# Fitting a nanobody to a DUF6894 protein

A leucine sits on a loop of the DUF6894 domain-containing protein from Microvirga, a hydrophobic side chain flanked by an aspartate and an arginine. This protein is our target, and the binder is a nanobody (VHH) modelled against that loop and the nearby strands. All structures and binding outcomes here come from computation rather than measurement.

Target sequence: MPRYYIDVKSHFCTEEDLSGMELPDLQAAKIEAAKVAEKLLESWAGMLPHYSSEIMIEIVGEDLRPVLIIPCSEIG

Starting nanobody: EVQLVESGGGLVQPGRSLTLSCAASGFTIEYNTMGWYRQAPGKQRELVAAIRGRRTNSADSVKGRFTISRDNAKNSIYLQMNSLRPEDTALYYCAAEDESTREFYWGQGTQVTVSS

Numbering runs sequentially along each chain, without an antibody scheme. Every edit is to the binder, and each variant is built from and compared with the working design, the best one so far.

## CDR2 and the surface around target D7 and L64

Problem: Binder R55 forms a salt bridge with target D7, hydrogen-bonds to the backbone of target D17 and lies against target Y5, E16 and L18. In CDR3, R102 touches target P66. What do R55F and R102A do?

Solution: The pair is predicted to impair binding severely, and no reliable pose emerges. Phenylalanine offers neither charge nor a side-chain hydrogen bond, a likely cost beside target D7, though R102A may contribute.

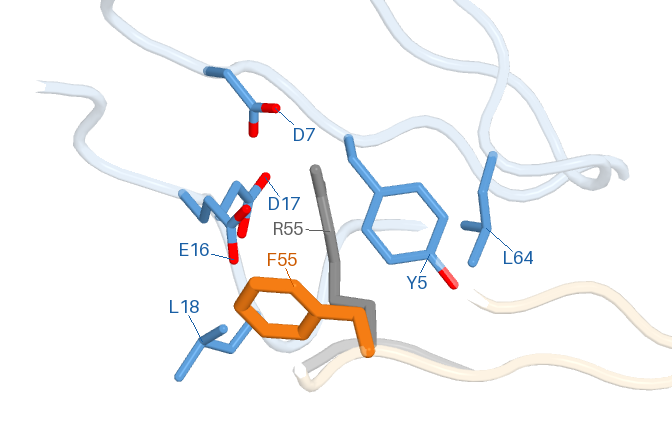
R55F is overlaid on the earlier pose, with the old side chain gray, the new one orange and target residues including D7 and D17 blue. Throughout, dashed lines are the polar contacts of just the one model drawn; a bond that most other predictions lack is treated as absent in the text.

Problem: R55H puts a polar ring in place of the arginine that pairs with target D7. T56F enlarges its neighbor, which only grazes target Y5 and L64. How does this fare?

Solution: It is predicted to diminish binding, leaving the placement uncertain. Histidine is shorter than arginine and usually neutral, so it probably cannot keep the salt bridge.

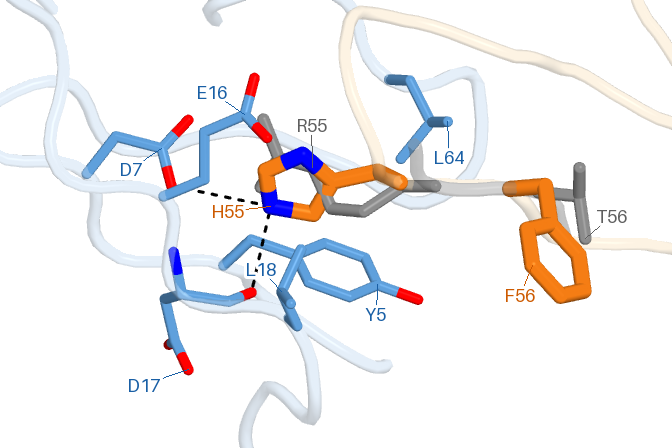
R55H and T56F appear with target Y5, D7 and L64.

Problem: What if R55N offers an amide to target D7 and D17, while R102M replaces the arginine on target P66?

Solution: These edits are predicted to impair binding, and their contacts cannot be assigned. Asparagine can donate hydrogen bonds but may lack the necessary reach and charge.

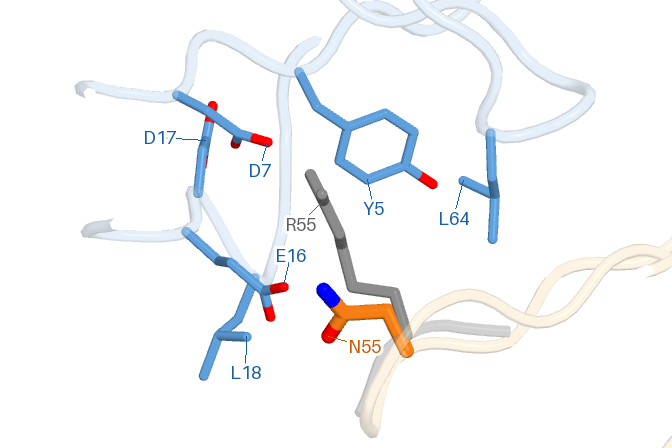
R55N is overlaid on the earlier pose near target D7, E16 and D17.

Problem: Binder N57 hydrogen-bonds to the backbone of target E62, and binder R55 to that of target D17. What follows when R55I and N57M make both hydrophobic?

Solution: The change is predicted to diminish binding, with no dependable pose. Neither new side chain can donate those bonds, although their effects cannot be separated.

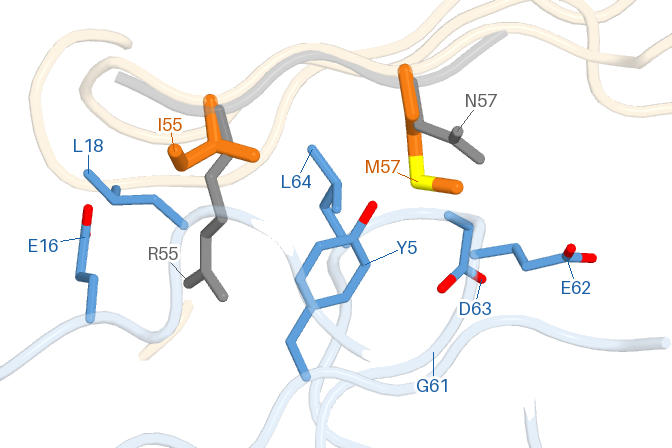
R55I and N57M are overlaid on the earlier pose near target E16, L18 and E62.

Problem: Binder A50 rests against target D63 and L64, and binder N57 reaches target E62. What comes of enlarging both with A50L and N57Y?

Solution: The larger pair is predicted to impair binding. Crowding against the target loop is plausible, but the pose is too uncertain to show it.

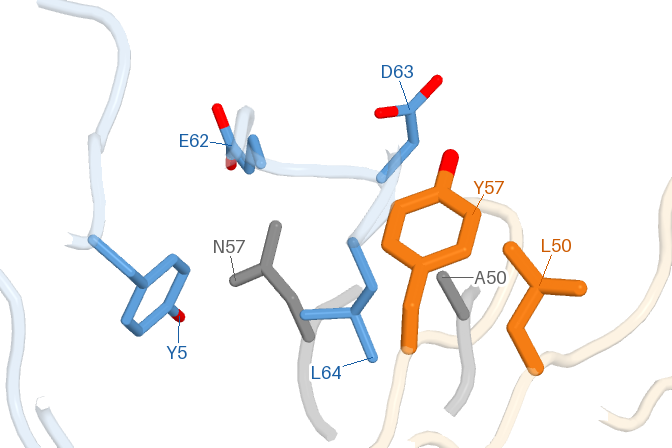
A50L and N57Y appear with target E62, D63 and L64.

Problem: A50K changes the contact with target D63 and L64, R55S the salt bridge to target D7, E97G the salt bridge to target R65, and R102K the contact with target P66. What is their joint effect?

Solution: Together they are predicted to diminish binding sharply, and the nanobody finds no clear placement. Removing two salt-bridging side chains may be responsible.

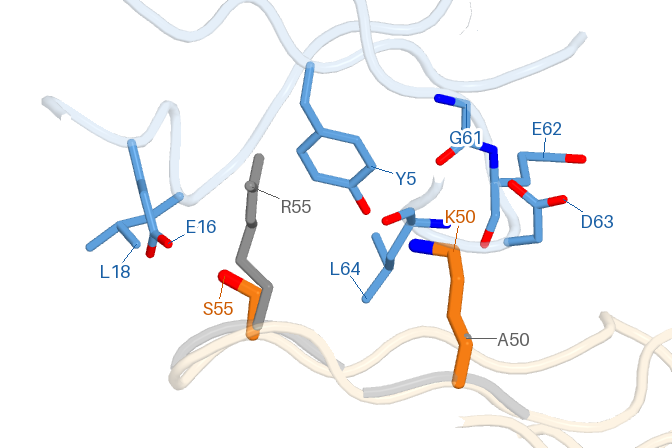
R55S and A50K are overlaid on the earlier pose near target E16, D63 and L64.

## CDR3, CDR1 and the loop carrying target R65

Problem: Binder E99 pairs with target K9 but also lies near the like-charged target E58. Binder F104 leans on target R65. How do E99Q and F104M affect CDR3?

Solution: They are predicted to improve binding, and both enter the working design. Q99 makes no lasting contact, M104 still touches target R65, and binder R52 gains a hydrogen bond to the backbone of target L64. Relief of repulsion may outweigh the lost salt bridge, though either edit could account for the gain.

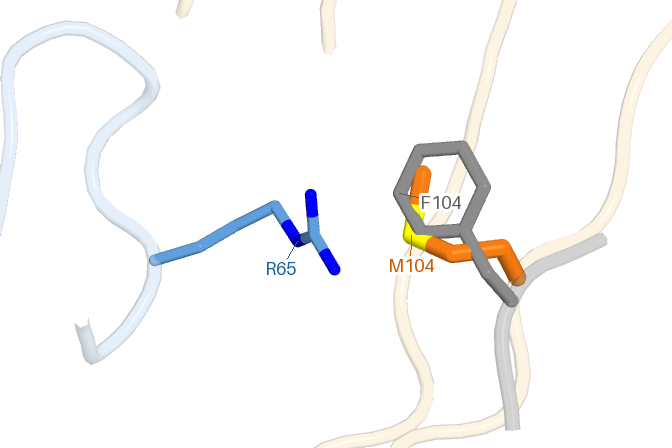
F104M appears beside target R65.

Problem: In CDR1, T33 hydrogen-bonds to the backbone of target L64 and touches target L64 and R65. Binder N57 bonds to the backbone of target E62. What do T33S and N57P bring?

Solution: This pair is predicted to boost binding and is carried forward. S33 keeps the hydrogen bond without the packing, while P57 trades its predecessor's bond for contact with target L64. Proline's nonpolar ring may suit the leucine, but its effect is not isolated.

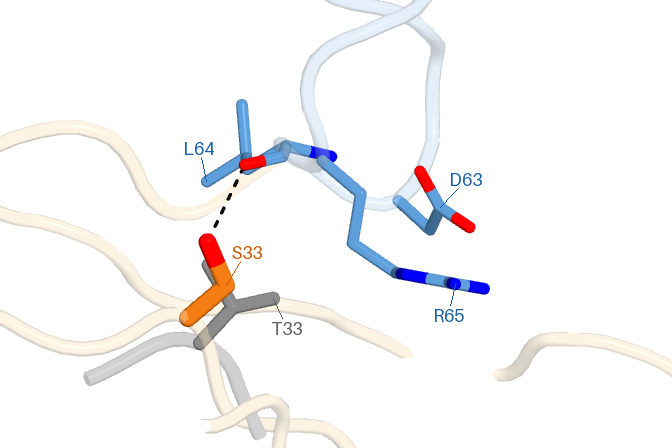
T33S appears with target D63, L64 and R65.

Problem: Binder S33 and P57 both meet target L64, and binder E97 forms its salt bridge with target R65. What happens with S33T, P57T and E97W?

Solution: The combination is predicted to impair binding. Both threonines touch target L64, and W97 covers target R65 and P66. Elsewhere some contacts form and others vanish, including binder R52's bond to the target L64 backbone. These mixed changes point to no single cause.

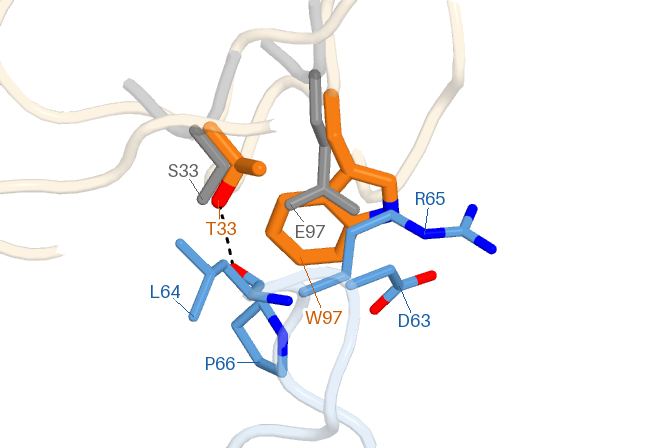
S33T and E97W appear with target L64, R65 and P66.

## Across the site, from target E16 to P66

Problem: In the working design, R55 forms salt bridges with target D7 and E16, P57 touches target L64, and E97 pairs with target R65. How do R55T, P57G and E97M compare?

Solution: They are predicted to diminish binding greatly, with no trustworthy pose. Threonine probably cannot span the two acids, and glycine may loosen the backbone.

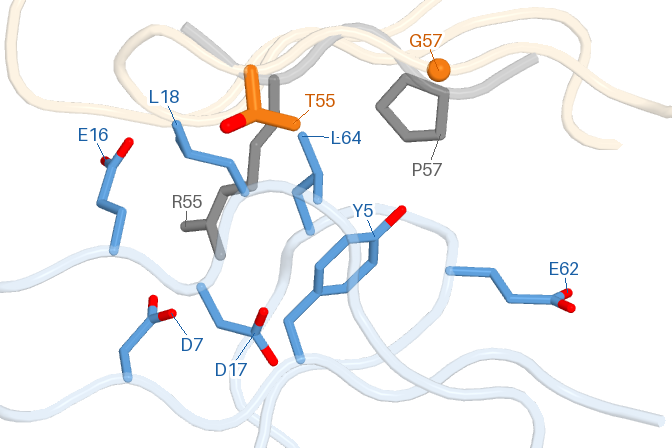
R55T and P57G are overlaid on the earlier pose near target D7, E16 and L64.

Problem: Binder I51 just brushes target L64, while binder R55 lies along target Y5 and bridges the nearby acids. What about two tyrosines, I51Y and R55Y?

Solution: These are predicted to impair binding heavily, and the placement is unresolved. Tyrosine lacks arginine's charge, and extra bulk at 51 might disturb the nanobody's own packing.

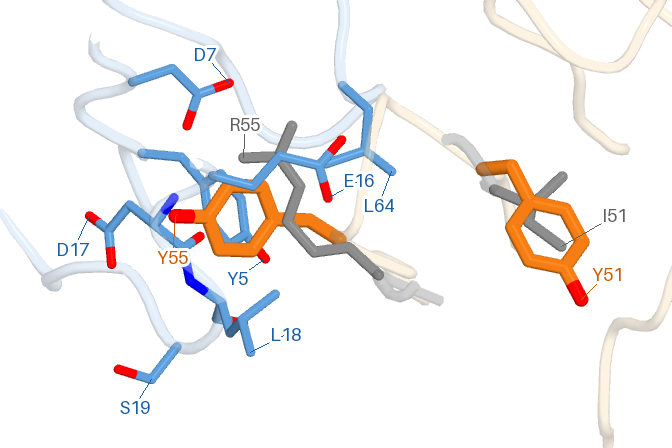
R55Y and I51Y are overlaid on the earlier pose near target Y5, D7 and L64.

Problem: S33T and P57N restore the starting residues beside target L64. E103P changes a residue with no stable target contact, and M104D one that touches target R65. What results?

Solution: The set is predicted to diminish binding steeply, without a reliable pose. Aspartate might seem a natural partner for target R65, and there are no contacts to explain the outcome.

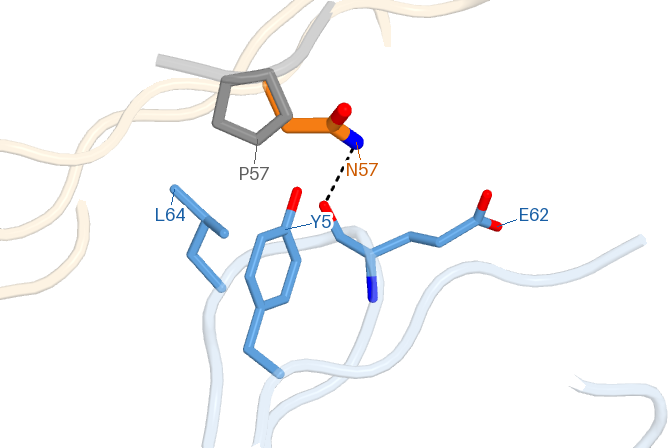
P57N appears with target Y5, E62 and L64.

Problem: Binder R54, P57 and R102 touch target L18, L64 and P66, respectively. Where do R54E, P57L and R102Q lead?

Solution: They are predicted to impair binding severely, and no convincing complex forms. Removing two positive charges and adding a negative one may suit this acid-rich site poorly.

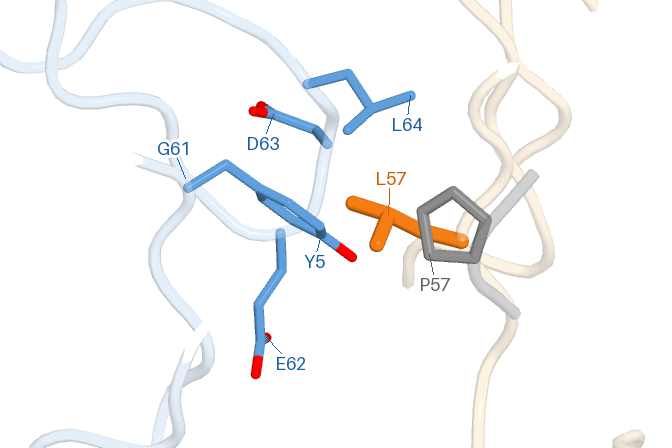
P57L is overlaid on the earlier pose near target E62, D63 and L64.

Problem: Binder S33 bonds to the backbone of target L64, and binder M104 rests on target R65. What is the effect of S33T with M104Q?

Solution: The two are predicted to diminish binding. T33 keeps the bond and adds packing against target L64, and Q104 still touches target R65, so the contacts do not explain the decline.

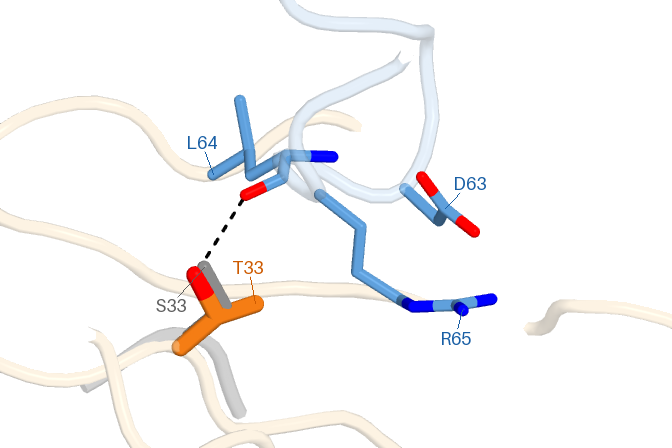
S33T appears with target D63, L64 and R65.

Problem: S33H alters the hydrogen-bond partner of target L64, G53K a glycine skimming target E16, R55Y the arginine bridging target D7 and E16, and M104Y the contact with target R65. How does this variant do?

Solution: Its edits are predicted to impair binding greatly, leaving the pose in doubt. Lost salt bridges and added bulk at two small positions are both plausible causes.

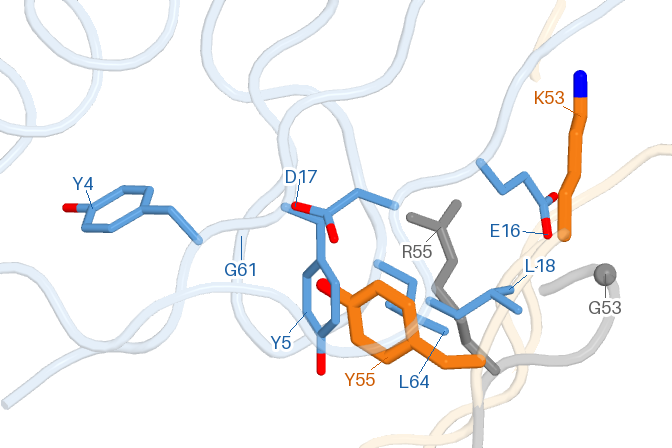
R55Y and G53K are overlaid on the earlier pose near target Y5, E16 and L18.

Problem: Suppose G53D changes the glycine near target E16, R55Y replaces the partner of target D7 and E16, and R102Y replaces the residue on target P66. What then?

Solution: This set is predicted to diminish binding sharply, with no settled pose. Adding an acid while removing an arginine probably mismatches the target's negative patch.

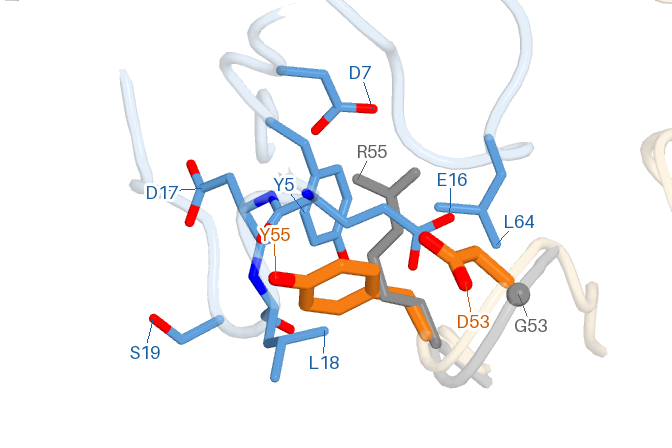
R55Y and G53D are overlaid on the earlier pose near target D7, E16 and D17.

## The stretch from target D63 to I69

Problem: Binder E97 pairs with target R65 and binder M104 lies against it, while binder D98 and T101 have no consistent target contact. What do E97Y, D98L, T101I and M104Q do to CDR3?

Solution: They are predicted to boost binding, and all four join the working design. Y97 lies across target R65 and P66, Q104 touches and hydrogen-bonds to target R65, and L98 and I101 make no lasting contact. Ring packing plus a neutral hydrogen bond may make up for the salt bridge. Yet W97 and Q104 each appear in a discarded variant, so context probably matters.

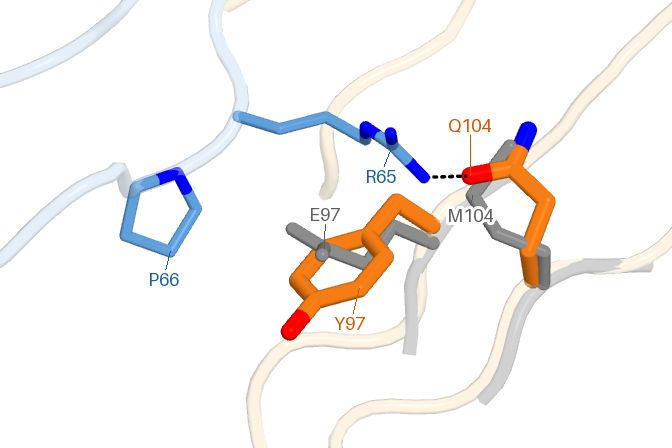
E97Y and M104Q appear with target R65 and P66.

Problem: Binder S33 and P57 still meet target L64, and binder E103 has no regular partner on the target. How do S33T, P57N and E103P behave in this background?

Solution: Here they are predicted to improve binding, and they are kept. T33 retains the backbone bond, N57 touches target D63 and L64, and P103 makes no stable contact. Binder Y31 gains contacts with target K9, T14 and E16. Meanwhile binder A50 leaves target D63, and binder R52 and Q104 lose their hydrogen bonds to target L64 and R65.

A shift that engages more of CDR1 may explain the gain. It also casts suspicion on M104D, which accompanies these same edits earlier, although other CDR3 residues differ too.

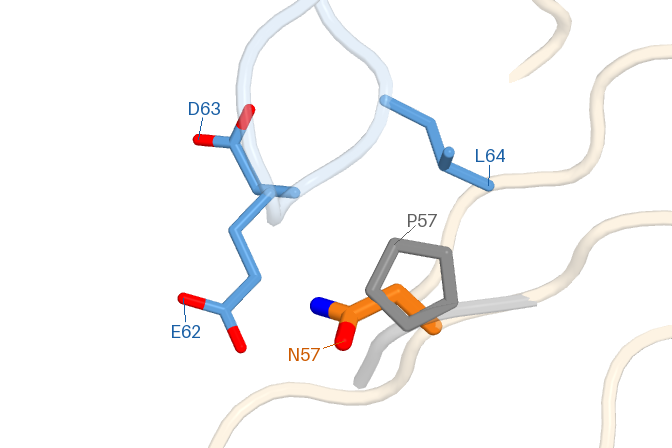
P57N appears with target E62, D63 and L64, with the old binder overlaid on the new pose.

Problem: Binder T33 bonds to target L64, and binder Y97 covers target R65 and P66. Binder S100 grazes target P66 and I69, while binder I101 now lies along target P66, V67 and L68. What follows from T33R, Y97F, S100D and I101R?

Solution: These edits are predicted to impair binding severely, and no credible pose remains. Arginine may be too large at 33 and too polar for the hydrophobic patch at 101, though no edit is tested alone.

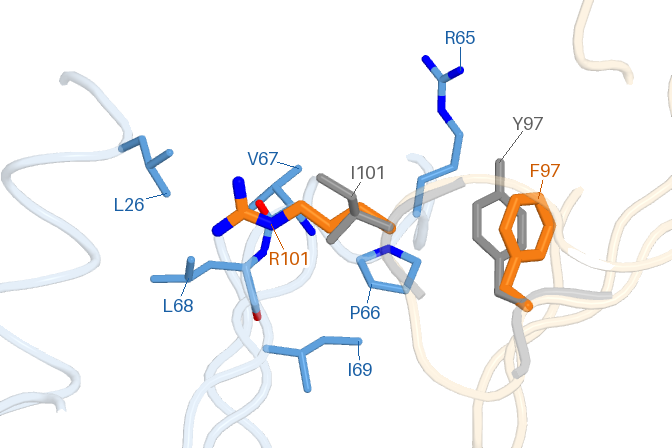
I101R and Y97F are overlaid on the earlier pose near target R65, P66, V67 and L68.

## The whole interface

The best design overall carries E97Y, D98L, E99Q, T101I, E103P and F104Q, with T33 and N57 back as they began. Together these edits are predicted to improve binding greatly over the start.

Final nanobody: EVQLVESGGGLVQPGRSLTLSCAASGFTIEYNTMGWYRQAPGKQRELVAAIRGRRTNSADSVKGRFTISRDNAKNSIYLQMNSLRPEDTALYYCAAYLQSIRPQYWGQGTQVTVSS

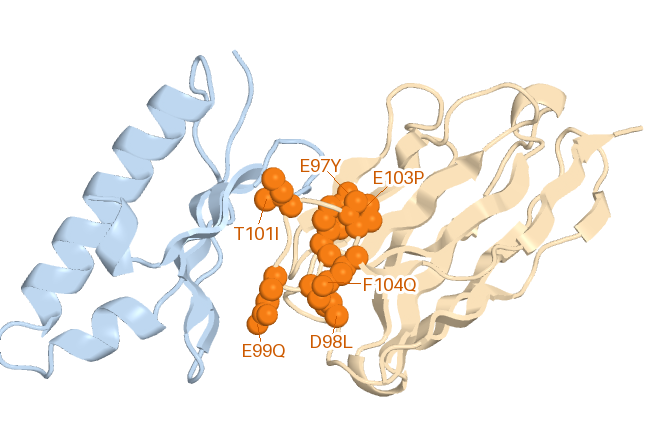
The final complex shows the target in pale blue and the binder in pale orange, with side chains that differ from the start as orange spheres.

The predictions favor arginine at binder position 55, where a long, positive side chain can pair with target D7 and E16, bond to the target D17 backbone and lie against target Y5, L18 and L64. Every variant replacing it is predicted to bind less well, although each carries other edits. Binder R52 adds salt bridges to target D7 and E58, binder R54 touches target L18, and binder Y31 and N32 hydrogen-bond to target K9.

Around target L64, the models favor a small hydroxyl side chain at binder 33 and, depending on context, asparagine or proline at 57. In CDR3 they favor a combination with tyrosine at 97 over target R65 and P66, a hydrophobic isoleucine at 101 along target P66 to L68, and neutral residues at 99 and 104. They argue against making CDR2 more negative, adding bulk at binder 33, 50 or 53, and placing charge at binder 101 or 104, with each caution inferred from edits made in combination.